# A Nanobody Against the Small Terminase Subunit

The target is the small terminase subunit from Eubacteriales, or perhaps a single domain of it.

Target sequence: MTRKEDKFCCFYSSNGNVRLSAVMAGYSSNPEQTGQQLLTRGDIAGRVKEYRDTRVNDLRLMALLGYERLAFGSIADCIQLLYMEAPTLQRLEAMDLFMISEIKKPKDGAMEIKFFDRIKALEKLSEAQEDTHEKSLPFYRALERSADMLSNSGVDNDAE

Starting nanobody, numbered sequentially along the chain: EVQLVESGGGTVQPGGSLRLSCEVSGTIFLIISMGWDRQAPGKQRELVATIFSSGKINYADSVKGRFAISRDKDKNTVYLEMNNLKPEDTAVYYCDVVVYRDGSLIPIDSWGQGTQVTVSS

The predicted pose of the binder on its target:
């Protein structure tokens, strides 16, 4: 299996779109046909399943990633989108546009973007931490790393 | 922001062994997979071995039974133990990862600069 074929498997496992996944993987000539032919191979189908199963096994963590992304993510790509004249599909798919809840583009070409509520996302992260004591949560793990770093600085009145 | 540093390459005789290692650093939220690919002169880059965050492992048919991939979960480090090396294993070996970064649900693949493995008699 080549790197290109692996990229196709990764993207297809995420979006279920044959043509799009082939284009994203770098197949420029006949991407729809190439993607369909790839999907007839057992090793391709198996690789797609492995990527998909990895995501399914982490669905709770992925949901919390979604909330963390809304709470702390950058809107820089969304702002850049306002100034792009003719974005390609490939360009748009490389951008982080997750924060966008609504787009309006009147005939005069001025674009309006509405974002999801960051405070709501922060509330959801706080509730998840309280409810489960989940130590694998990304936010909670970042706090644990910060606490470990402070302990490793050697400032402990009782230990020394 | 994601950085990969490969090491452990070199020159060996046929039948020899090498151990490659790769340290992954930077701001990473979730590692989906870690692995190795290789590129021989004039050839396309191909997958050699992959370990998924689930623990599932895949090998290319050409290296199956000779190479072993493993990871150190505490250090975000992946290893490739290469045994019974053959001249056709001569290539630049690249460490690769597929990750989610902070604040993104779009997977990103990244790879290092590569380490040369040469098998010659």

Every structure here is computed, and each verdict on binding rests on how the interface in that predicted structure rates; nothing has been measured.

## 1. Asparagine 58 to glycine, aspartate 96 to histidine

The first round pairs two mutations, asparagine 58 to glycine and aspartate 96 to histidine. In silico, the variant's affinity declines relative to the baseline, which stays as it was. In the baseline, the binder's Asn58, in the second binding loop, hydrogen-bonds to the target's Glu50, while Asp96, in the third loop, forms a salt bridge with the target's Arg3. The variant's placement is too uncertain for new contacts to be read. Glycine has no side chain with which to replace the first bond, and histidine lacks aspartate's firm negative charge, so either loss may contribute.

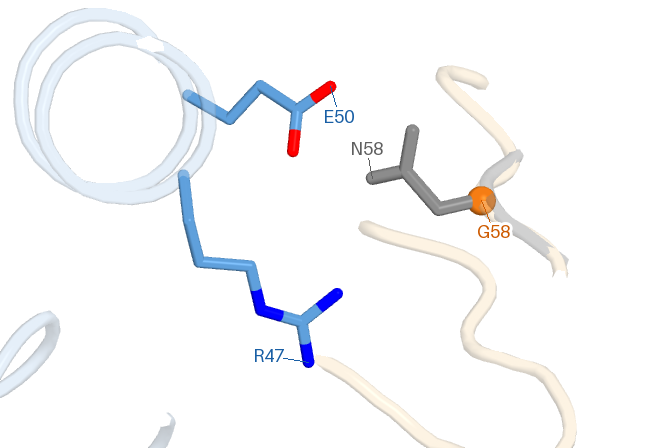
Asparagine 58 to glycine, laid onto the earlier pose, near target residues Arg47 and Glu50; the old side chain is gray, the new one orange and the target blue. Here and below, any dashes link polar atoms that lie close in one sampled model; the text follows the consensus of the predictions, so the two can differ.

## 2. Phenylalanine 29 to leucine, asparagine 58 to histidine

With phenylalanine 29 changed to leucine and asparagine 58 to histidine, the binder is expected to prove equivalent to the baseline, which is kept. Phe29, in the first binding loop, rests on the target's Leu65 and Pro138; leucine, also hydrophobic but smaller, keeps only Leu65. At position 58, the hydrogen bond to the target's Glu50 gives way to a glancing touch on Arg47. Since these losses carry no predicted cost, the contacts involved may matter little in this pose.

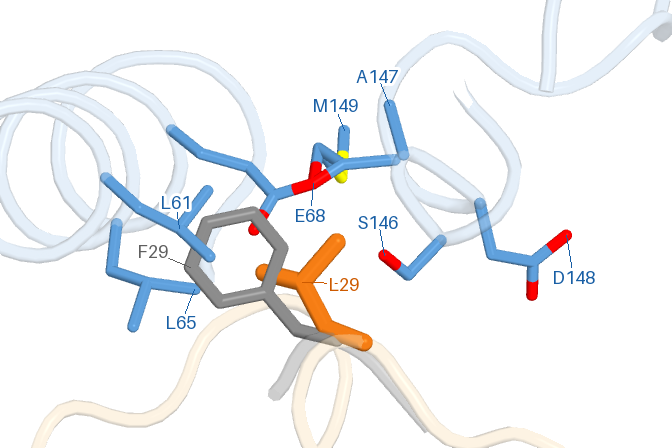
Phenylalanine 29 to leucine, with target residues Leu61, Leu65 and Glu68 among those drawn.

## 3. Tyrosine 100 to phenylalanine, glycine 103 to arginine

This round changes tyrosine 100 to phenylalanine and glycine 103 to arginine, both in the third loop. The interaction between the target and the variant is predicted to suffer, and the baseline stands. There, Tyr100 lies against the target's Met62, and the backbone of Gly103 hydrogen-bonds to the target's Arg69. The new contacts cannot be trusted. One plausible cause is repulsion, since the mutation at 103 brings a positive charge close to Arg69, but the loss of tyrosine's hydroxyl cannot be excluded.

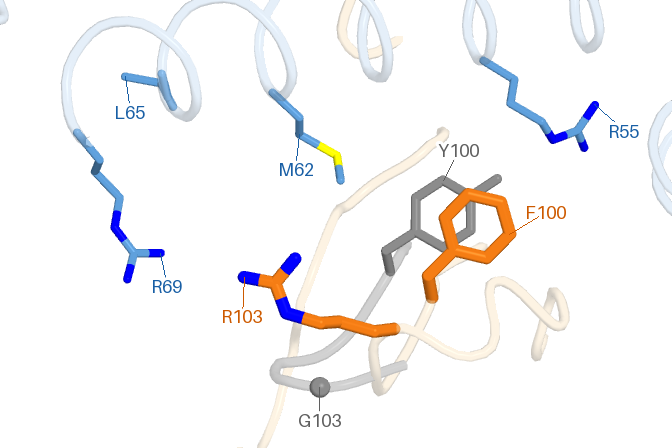
Tyrosine 100 to phenylalanine and glycine 103 to arginine, near target residues Arg55, Met62, Leu65 and Arg69.

## 4. Phenylalanine 29 to tryptophan, leucine 30 to arginine

Two neighbors in the first loop change together, phenylalanine 29 to tryptophan and leucine 30 to arginine. Modelled in complex with the target, the variant is seemingly no different as a binder, and the baseline is retained. Phe29 begins in contact with the target's Leu65 and Pro138, whereas Leu30 only grazes Asp58, Leu61 and Met62. The model does not place the new side chains reliably, so the contacts cannot explain the result. Perhaps so light a touch from Leu30 leaves little to lose.

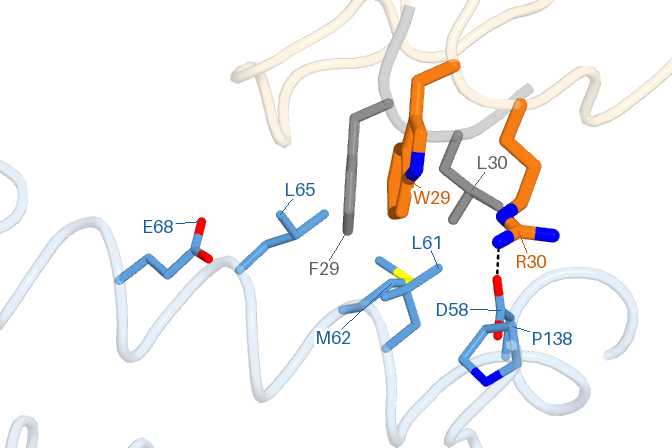
Phenylalanine 29 to tryptophan and leucine 30 to arginine, with target residues Asp58, Leu61, Met62 and Leu65 among those drawn.

## 5. Aspartate 109 to arginine

A single mutation, aspartate 109 to arginine, reverses a charge near the end of the third loop. In silico, the variant's affinity declines relative to the baseline, which is unchanged. Asp109 forms a salt bridge with the target's Lys7 and packs against it. No dependable pose emerges for the arginine, but a positive side chain facing lysine would be expected to repel where aspartate attracts. With only one mutation made, the predicted loss belongs to this position.

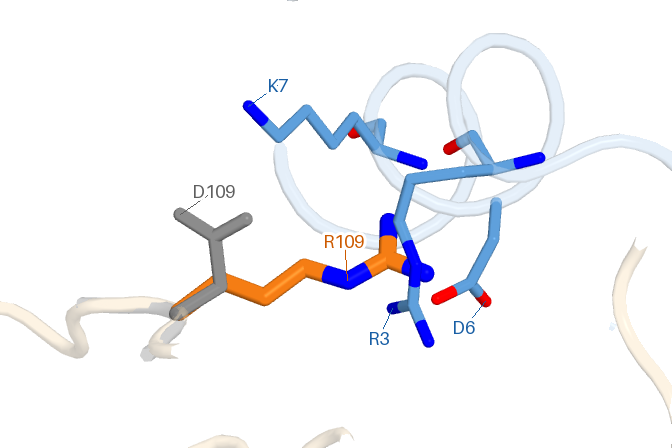
Aspartate 109 to arginine, laid onto the earlier pose, near target residues Arg3, Asp6 and Lys7.

## 6. Phenylalanine 29 to leucine, serine 33 to aspartate

Leucine returns at position 29, now alongside serine 33 to aspartate. With both mutations installed, the binder is predicted to prove inferior, so neither is kept. In the baseline, Phe29 contacts the target's Leu65 and Pro138, and Ser33, also in the first loop, lightly touches Tyr51. The variant's own contacts are unclear. Leucine 29 came at no predicted cost in round 2, so suspicion falls on the aspartate, whose charge is a poor match for an aromatic ring. The pairing leaves this unproven.

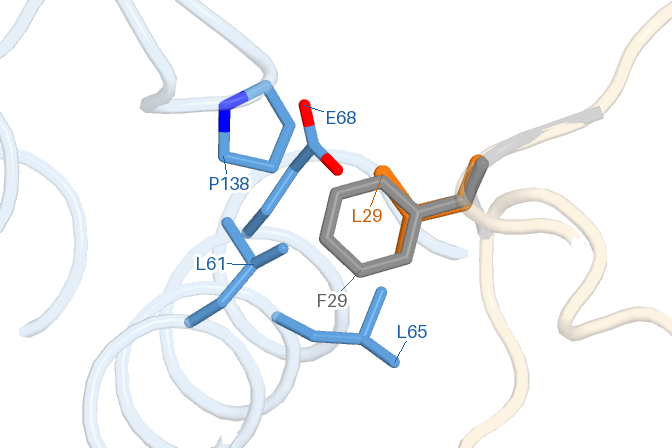
Phenylalanine 29 to leucine, laid onto the earlier pose, near target residues Leu61, Leu65, Glu68 and Pro138.

## 7. Phenylalanine 29 to tyrosine

Phenylalanine 29 to tyrosine is tested alone. The interaction between the target and the variant is predicted to be essentially unaffected, and the baseline carries on. Phenylalanine's contacts with the target's Leu65 and Pro138 disappear, and tyrosine finds no lasting partner on the target. That a hydrophobic contact can vanish without a predicted penalty suggests that position 29 contributes little here, in keeping with the tolerance seen in rounds 2 and 4.

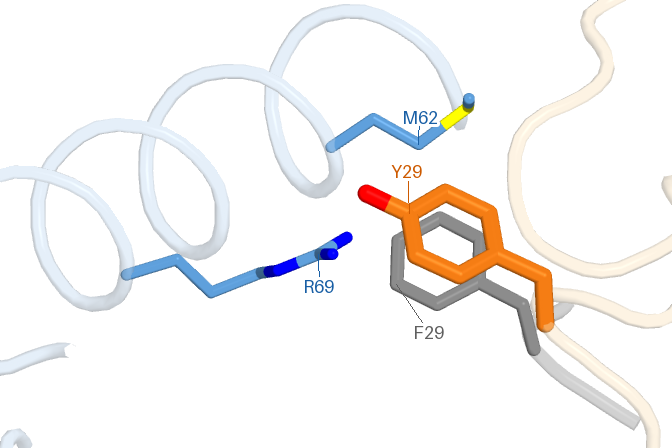
Phenylalanine 29 to tyrosine, with the old binder laid onto the new pose, near target residues Met62 and Arg69.

## 8. Aspartate 96 to tyrosine, serine 104 to tryptophan

Two third-loop mutations come together, aspartate 96 to tyrosine and serine 104 to tryptophan. Modelled in complex with the target, the variant is seemingly on a par with the baseline, which remains in place. Asp96 gives up its salt bridge with the target's Arg3, but the tyrosine lies against both Arg3 and Lys7. Residue 104 trades a faint touch on Arg69 for one on Met62. Elsewhere, backbone hydrogen bonds from the binder's Arg45 and Leu47 to the target's Arg3 and Met1 are lost. Tyrosine's broader contact may offset the missing charge pair.

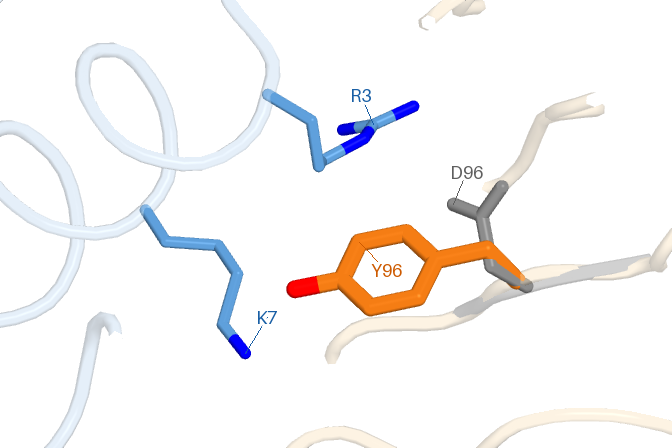
Aspartate 96 to tyrosine, with the old binder laid onto the new pose, near target residues Arg3 and Lys7.

## 9. Leucine 30 to tryptophan, phenylalanine 52 to asparagine

This round combines leucine 30 to tryptophan in the first loop with phenylalanine 52 to asparagine in the second. In silico, the variant's affinity improves over the baseline, and both mutations are carried forward. Where Leu30 only brushed the target, Trp30 packs on Asp58, Leu61, Met62 and Leu65 and hydrogen-bonds to Asp58. Asn52 gives up phenylalanine's contacts with the target's Arg47, Glu50 and Tyr51 for a hydrogen bond to Thr54. The binder also shifts, and its Asp96 gains a salt bridge with the target's Lys7. Tryptophan's large hydrophobic surface is a likely source of the gain, though the pair is not separated.

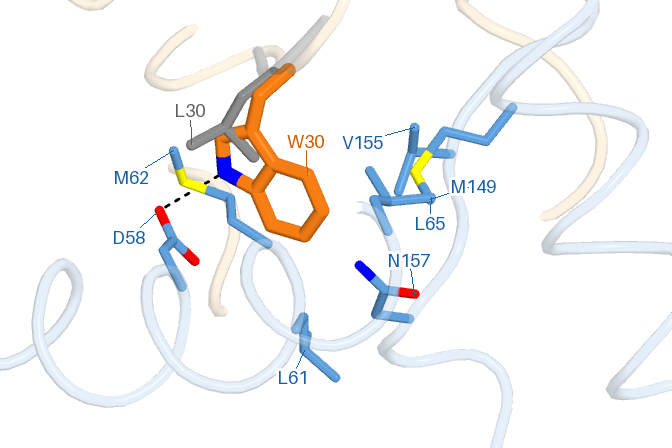
Leucine 30 to tryptophan, with the old binder laid onto the new pose, near target residues Asp58, Leu61, Met62 and Leu65, among others.

## 10. Tryptophan 30 to leucine, asparagine 58 to aspartate

Position 30 reverts from tryptophan to leucine while asparagine 58 becomes aspartate. With these mutations installed, the binder is expected to prove inferior, and the baseline keeps Trp30 and Asn58. Leucine still packs on the target's Asp58, Leu61 and Met62, but loses the contact with Leu65 and the hydrogen bond to Asp58. The binder's new Asp58 forms a salt bridge with the target's Arg47, yet sits near the like-charged Glu50. Lost contact and charge repulsion could both contribute.

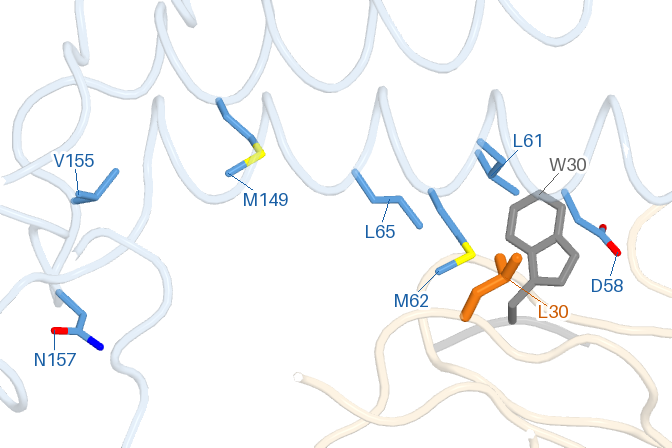
Tryptophan 30 to leucine, with target residues Asp58, Leu61, Met62 and Leu65 among those drawn.

## 11. Asparagine 52 to leucine, proline 107 to glycine

Asparagine 52 to leucine is joined by proline 107 to glycine, in the third loop. The interaction between the target and the variant is predicted to be about as good as before, so the baseline is kept. Leucine replaces asparagine's hydrogen bond to the target's Thr54 with packing on Glu50, Tyr51 and Thr54. Glycine, without a side chain, reduces proline's contact with Phe11 to a light touch. The pose moves, and Asp109 loses its contact with Lys7 while the binder's Leu105 reaches Phe11 and Ser14. Gains and losses may simply balance.

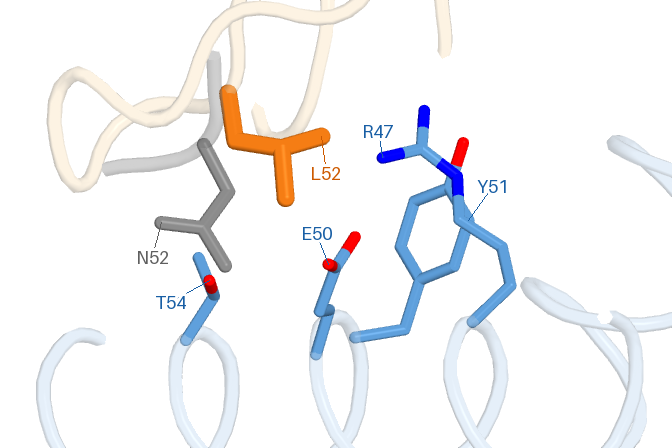
Asparagine 52 to leucine, near target residues Arg47, Glu50, Tyr51 and Thr54.

## 12. Isoleucine 28 to glutamate

Isoleucine 28 to glutamate is a lone mutation at the start of the first loop. In silico, the variant's affinity declines relative to the baseline, which stays put. Ile28 has no steady contact with the target, whereas the glutamate forms a salt bridge with Arg69. The pose shifts as well, and the neighboring Phe29 loses its packing on the target's Met62 and Leu65. The new charge pair apparently does not repay what the rearrangement costs.

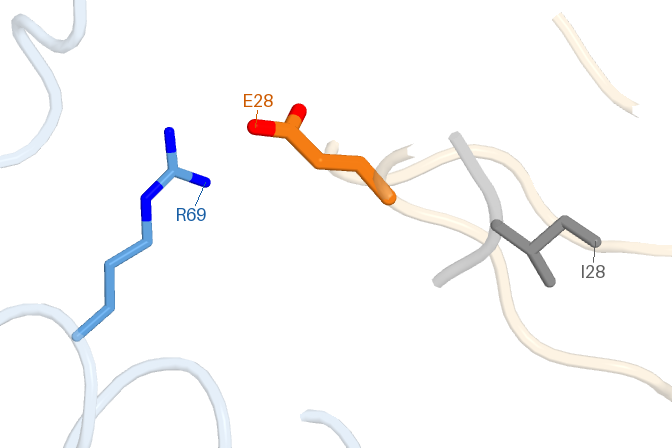
Isoleucine 28 to glutamate, with the old binder laid onto the new pose, near target residue Arg69.

## 13. Serine 54 to arginine, aspartate 109 to glutamate

Serine 54, in the second loop, becomes arginine, and aspartate 109 becomes glutamate. Modelled in complex with the target, the variant is seemingly a weaker binder, and neither mutation is kept. Arginine gives up serine's hydrogen bond to the target's Thr54 but packs on Thr54 and Asn57. Glutamate preserves the negative charge and pairs with both Arg3 and Lys7. Elsewhere, the binder's Asp96 loses its salt bridge with Lys7, and Val98 its contact with Cys10. These changes do not clearly account for the result, and the two mutations cannot be told apart.

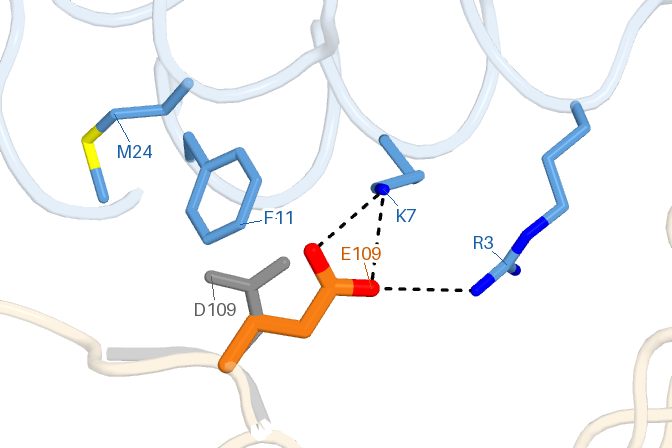
Aspartate 109 to glutamate, with the old binder laid onto the new pose, near target residues Arg3, Lys7, Phe11 and Met24.

## 14. Tryptophan 30 to asparagine, proline 107 to alanine

Here tryptophan 30 changes to asparagine and proline 107 to alanine. With both installed, the binder is predicted to prove far inferior, and the baseline is untouched. Trp30 packs on the target's Asp58, Leu61, Met62 and Leu65, and Pro107 rests on Phe11. The variant's pose is unreliable, so its contacts say little. Still, asparagine is small and polar and cannot supply tryptophan's hydrophobic surface, a probable part of the large loss; alanine's share remains unknown.

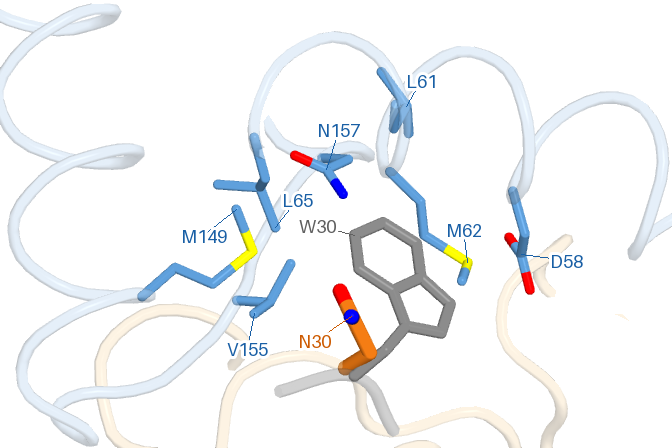
Tryptophan 30 to asparagine, laid onto the earlier pose, with target residues Asp58, Leu61, Met62 and Leu65 among those drawn.

## 15. Valine 98 to lysine

Valine 98 to lysine puts a positive charge in the third loop. The interaction between the target and the variant is predicted to benefit, and Lys98 joins the baseline. Valine packs only on the target's Cys10; lysine keeps that contact, adds one with Tyr51 and forms a salt bridge with Asp6. The shifted pose loses some hydrogen bonds, including that of the binder's Tyr100 to Ser14, along with the salt bridge from Asp96 to Lys7. Opposite charges meeting at Asp6 offer a natural explanation for the gain, and no other mutation shares the credit.

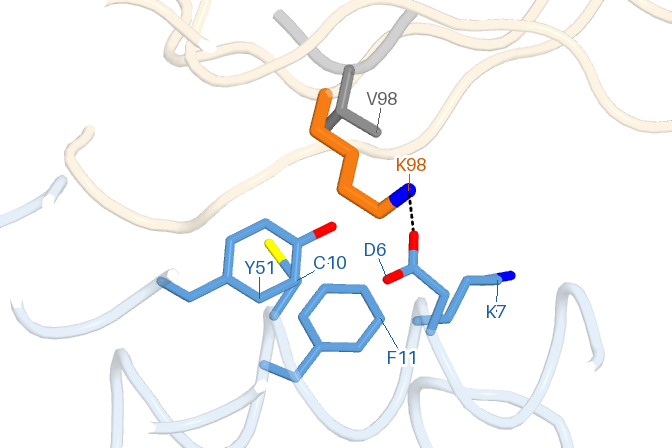
Valine 98 to lysine, near target residues Asp6, Lys7, Cys10, Phe11 and Tyr51.

## 16. Asparagine 58 to glutamate, aspartate 102 to tyrosine

Asparagine 58 changes to glutamate and aspartate 102, in the third loop, to tyrosine. In silico, the variant's affinity falls far below that of the baseline, which is retained. Asn58 hydrogen-bonds to the target's Glu50; its replacement packs on that residue but sets one negative charge beside another. Asp102 barely reaches Arg69, and tyrosine finds no steady contact. Pro107 also loses its packing on the target's Phe11. Repulsion at Glu50 probably contributes, though the second mutation may too.

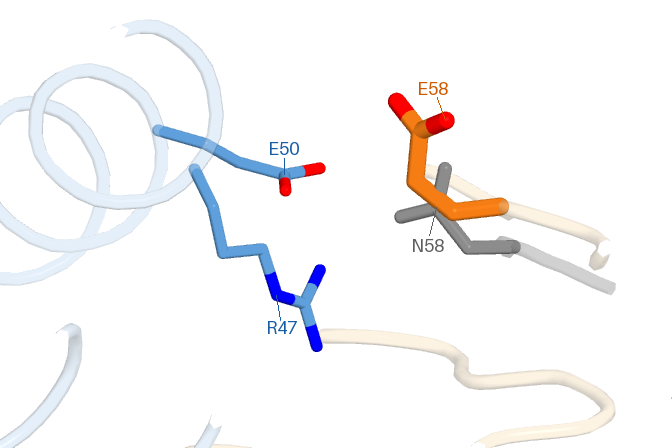
Asparagine 58 to glutamate, near target residues Arg47 and Glu50.

## 17. Tyrosine 100 to arginine

Tyrosine 100 to arginine is made on its own. With it installed, the binder is expected to prove far inferior, and the baseline keeps its tyrosine. Tyr100 packs on the target's Met62. The arginine cannot be placed with confidence, but exchanging an aromatic ring for a charged chain beside a hydrophobic methionine is an unfavorable trade, which may explain much of the drop.

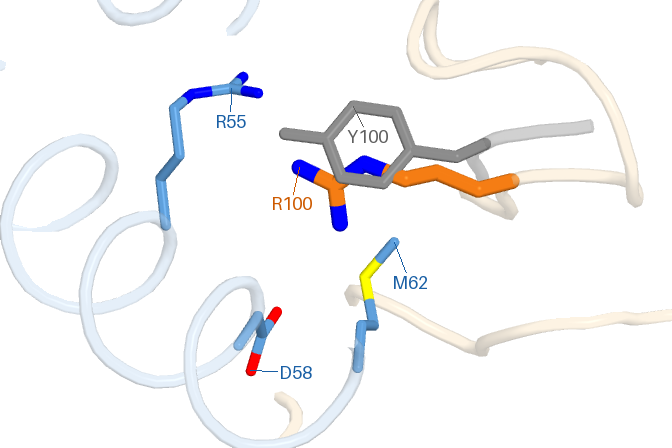
Tyrosine 100 to arginine, near target residues Arg55, Asp58 and Met62.

## 18. Serine 33 to threonine, asparagine 52 to phenylalanine

The last round changes serine 33 to threonine and returns position 52 from asparagine to phenylalanine. Modelled in complex with the target, the variant is seemingly a stronger binder than the baseline, and both mutations are adopted. Thr33 packs on the target's Tyr51, which serine only grazed. Phe52 exchanges the hydrogen bond to Thr54 for packing on Arg47, Glu50, Tyr51 and Thr54. Contacts by the binder's Lys56 with Glu50 and Arg71 with Asp158 are lost. The added hydrophobic surface around Tyr51 plausibly helps, but the two contributions are not separated.

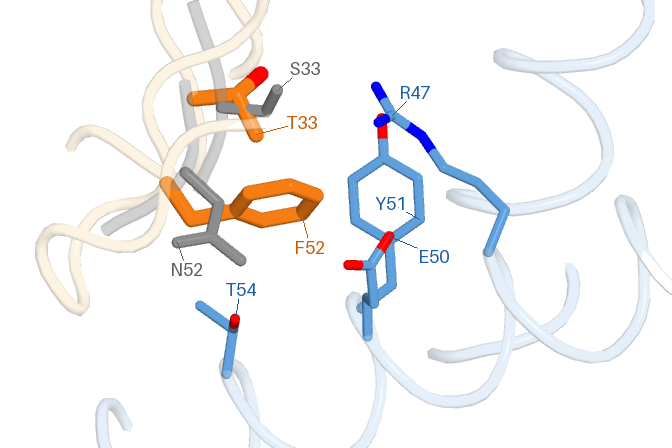
Serine 33 to threonine and asparagine 52 to phenylalanine, near target residues Arg47, Glu50, Tyr51 and Thr54.

## The final design and what the target wants

The overall best is the design from round 18. It differs from the starting nanobody by tryptophan 30, threonine 33 and lysine 98, and is predicted to bind far better, with moderate confidence in its modelled interface.

Final nanobody: EVQLVESGGGTVQPGGSLRLSCEVSGTIFWIITMGWDRQAPGKQRELVATIFSSGKINYADSVKGRFAISRDKDKNTVYLEMNNLKPEDTAVYYCDVKVYRDGSLIPIDSWGQGTQVTVSS

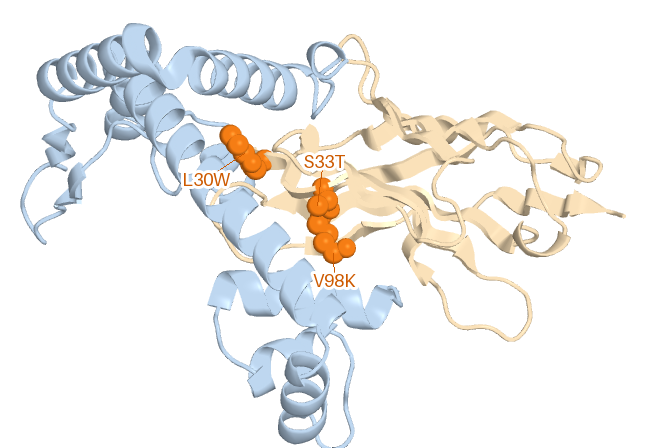
The whole final complex, with the target in pale blue, the binder in pale orange and the side chains that differ from the start as orange spheres.

The predictions favor a binder that matches two kinds of surface. Around the target's Asp58, Leu61, Met62 and Leu65, they favor a large aromatic at position 30, where tryptophan arrived with a gain and both replacements came with losses, always alongside another mutation. Tyrosine suits position 100, next to Met62: arginine alone is strongly disfavored, and phenylalanine fared worse in a pair. Near Tyr51, threonine 33 and phenylalanine 52 look favorable together, though asparagine and leucine at 52 were also tolerated in other combinations.

The second need is for matched charge. Lysine 98 facing the target's Asp6 is the clearest single gain. Aspartate 109 suits Lys7 and Arg3; arginine there is disfavored, and even glutamate came with a loss, in a pair. At position 58, beside Glu50, neutral asparagine is the safest choice, since both acidic replacements appeared in weaker variants.

Position 29 looks permissive, and effort is probably better spent elsewhere. What the predictions advise against is like charge set against like, charge in place of an aromatic at 100, and a new salt bridge bought by disturbing the pose, as with glutamate 28.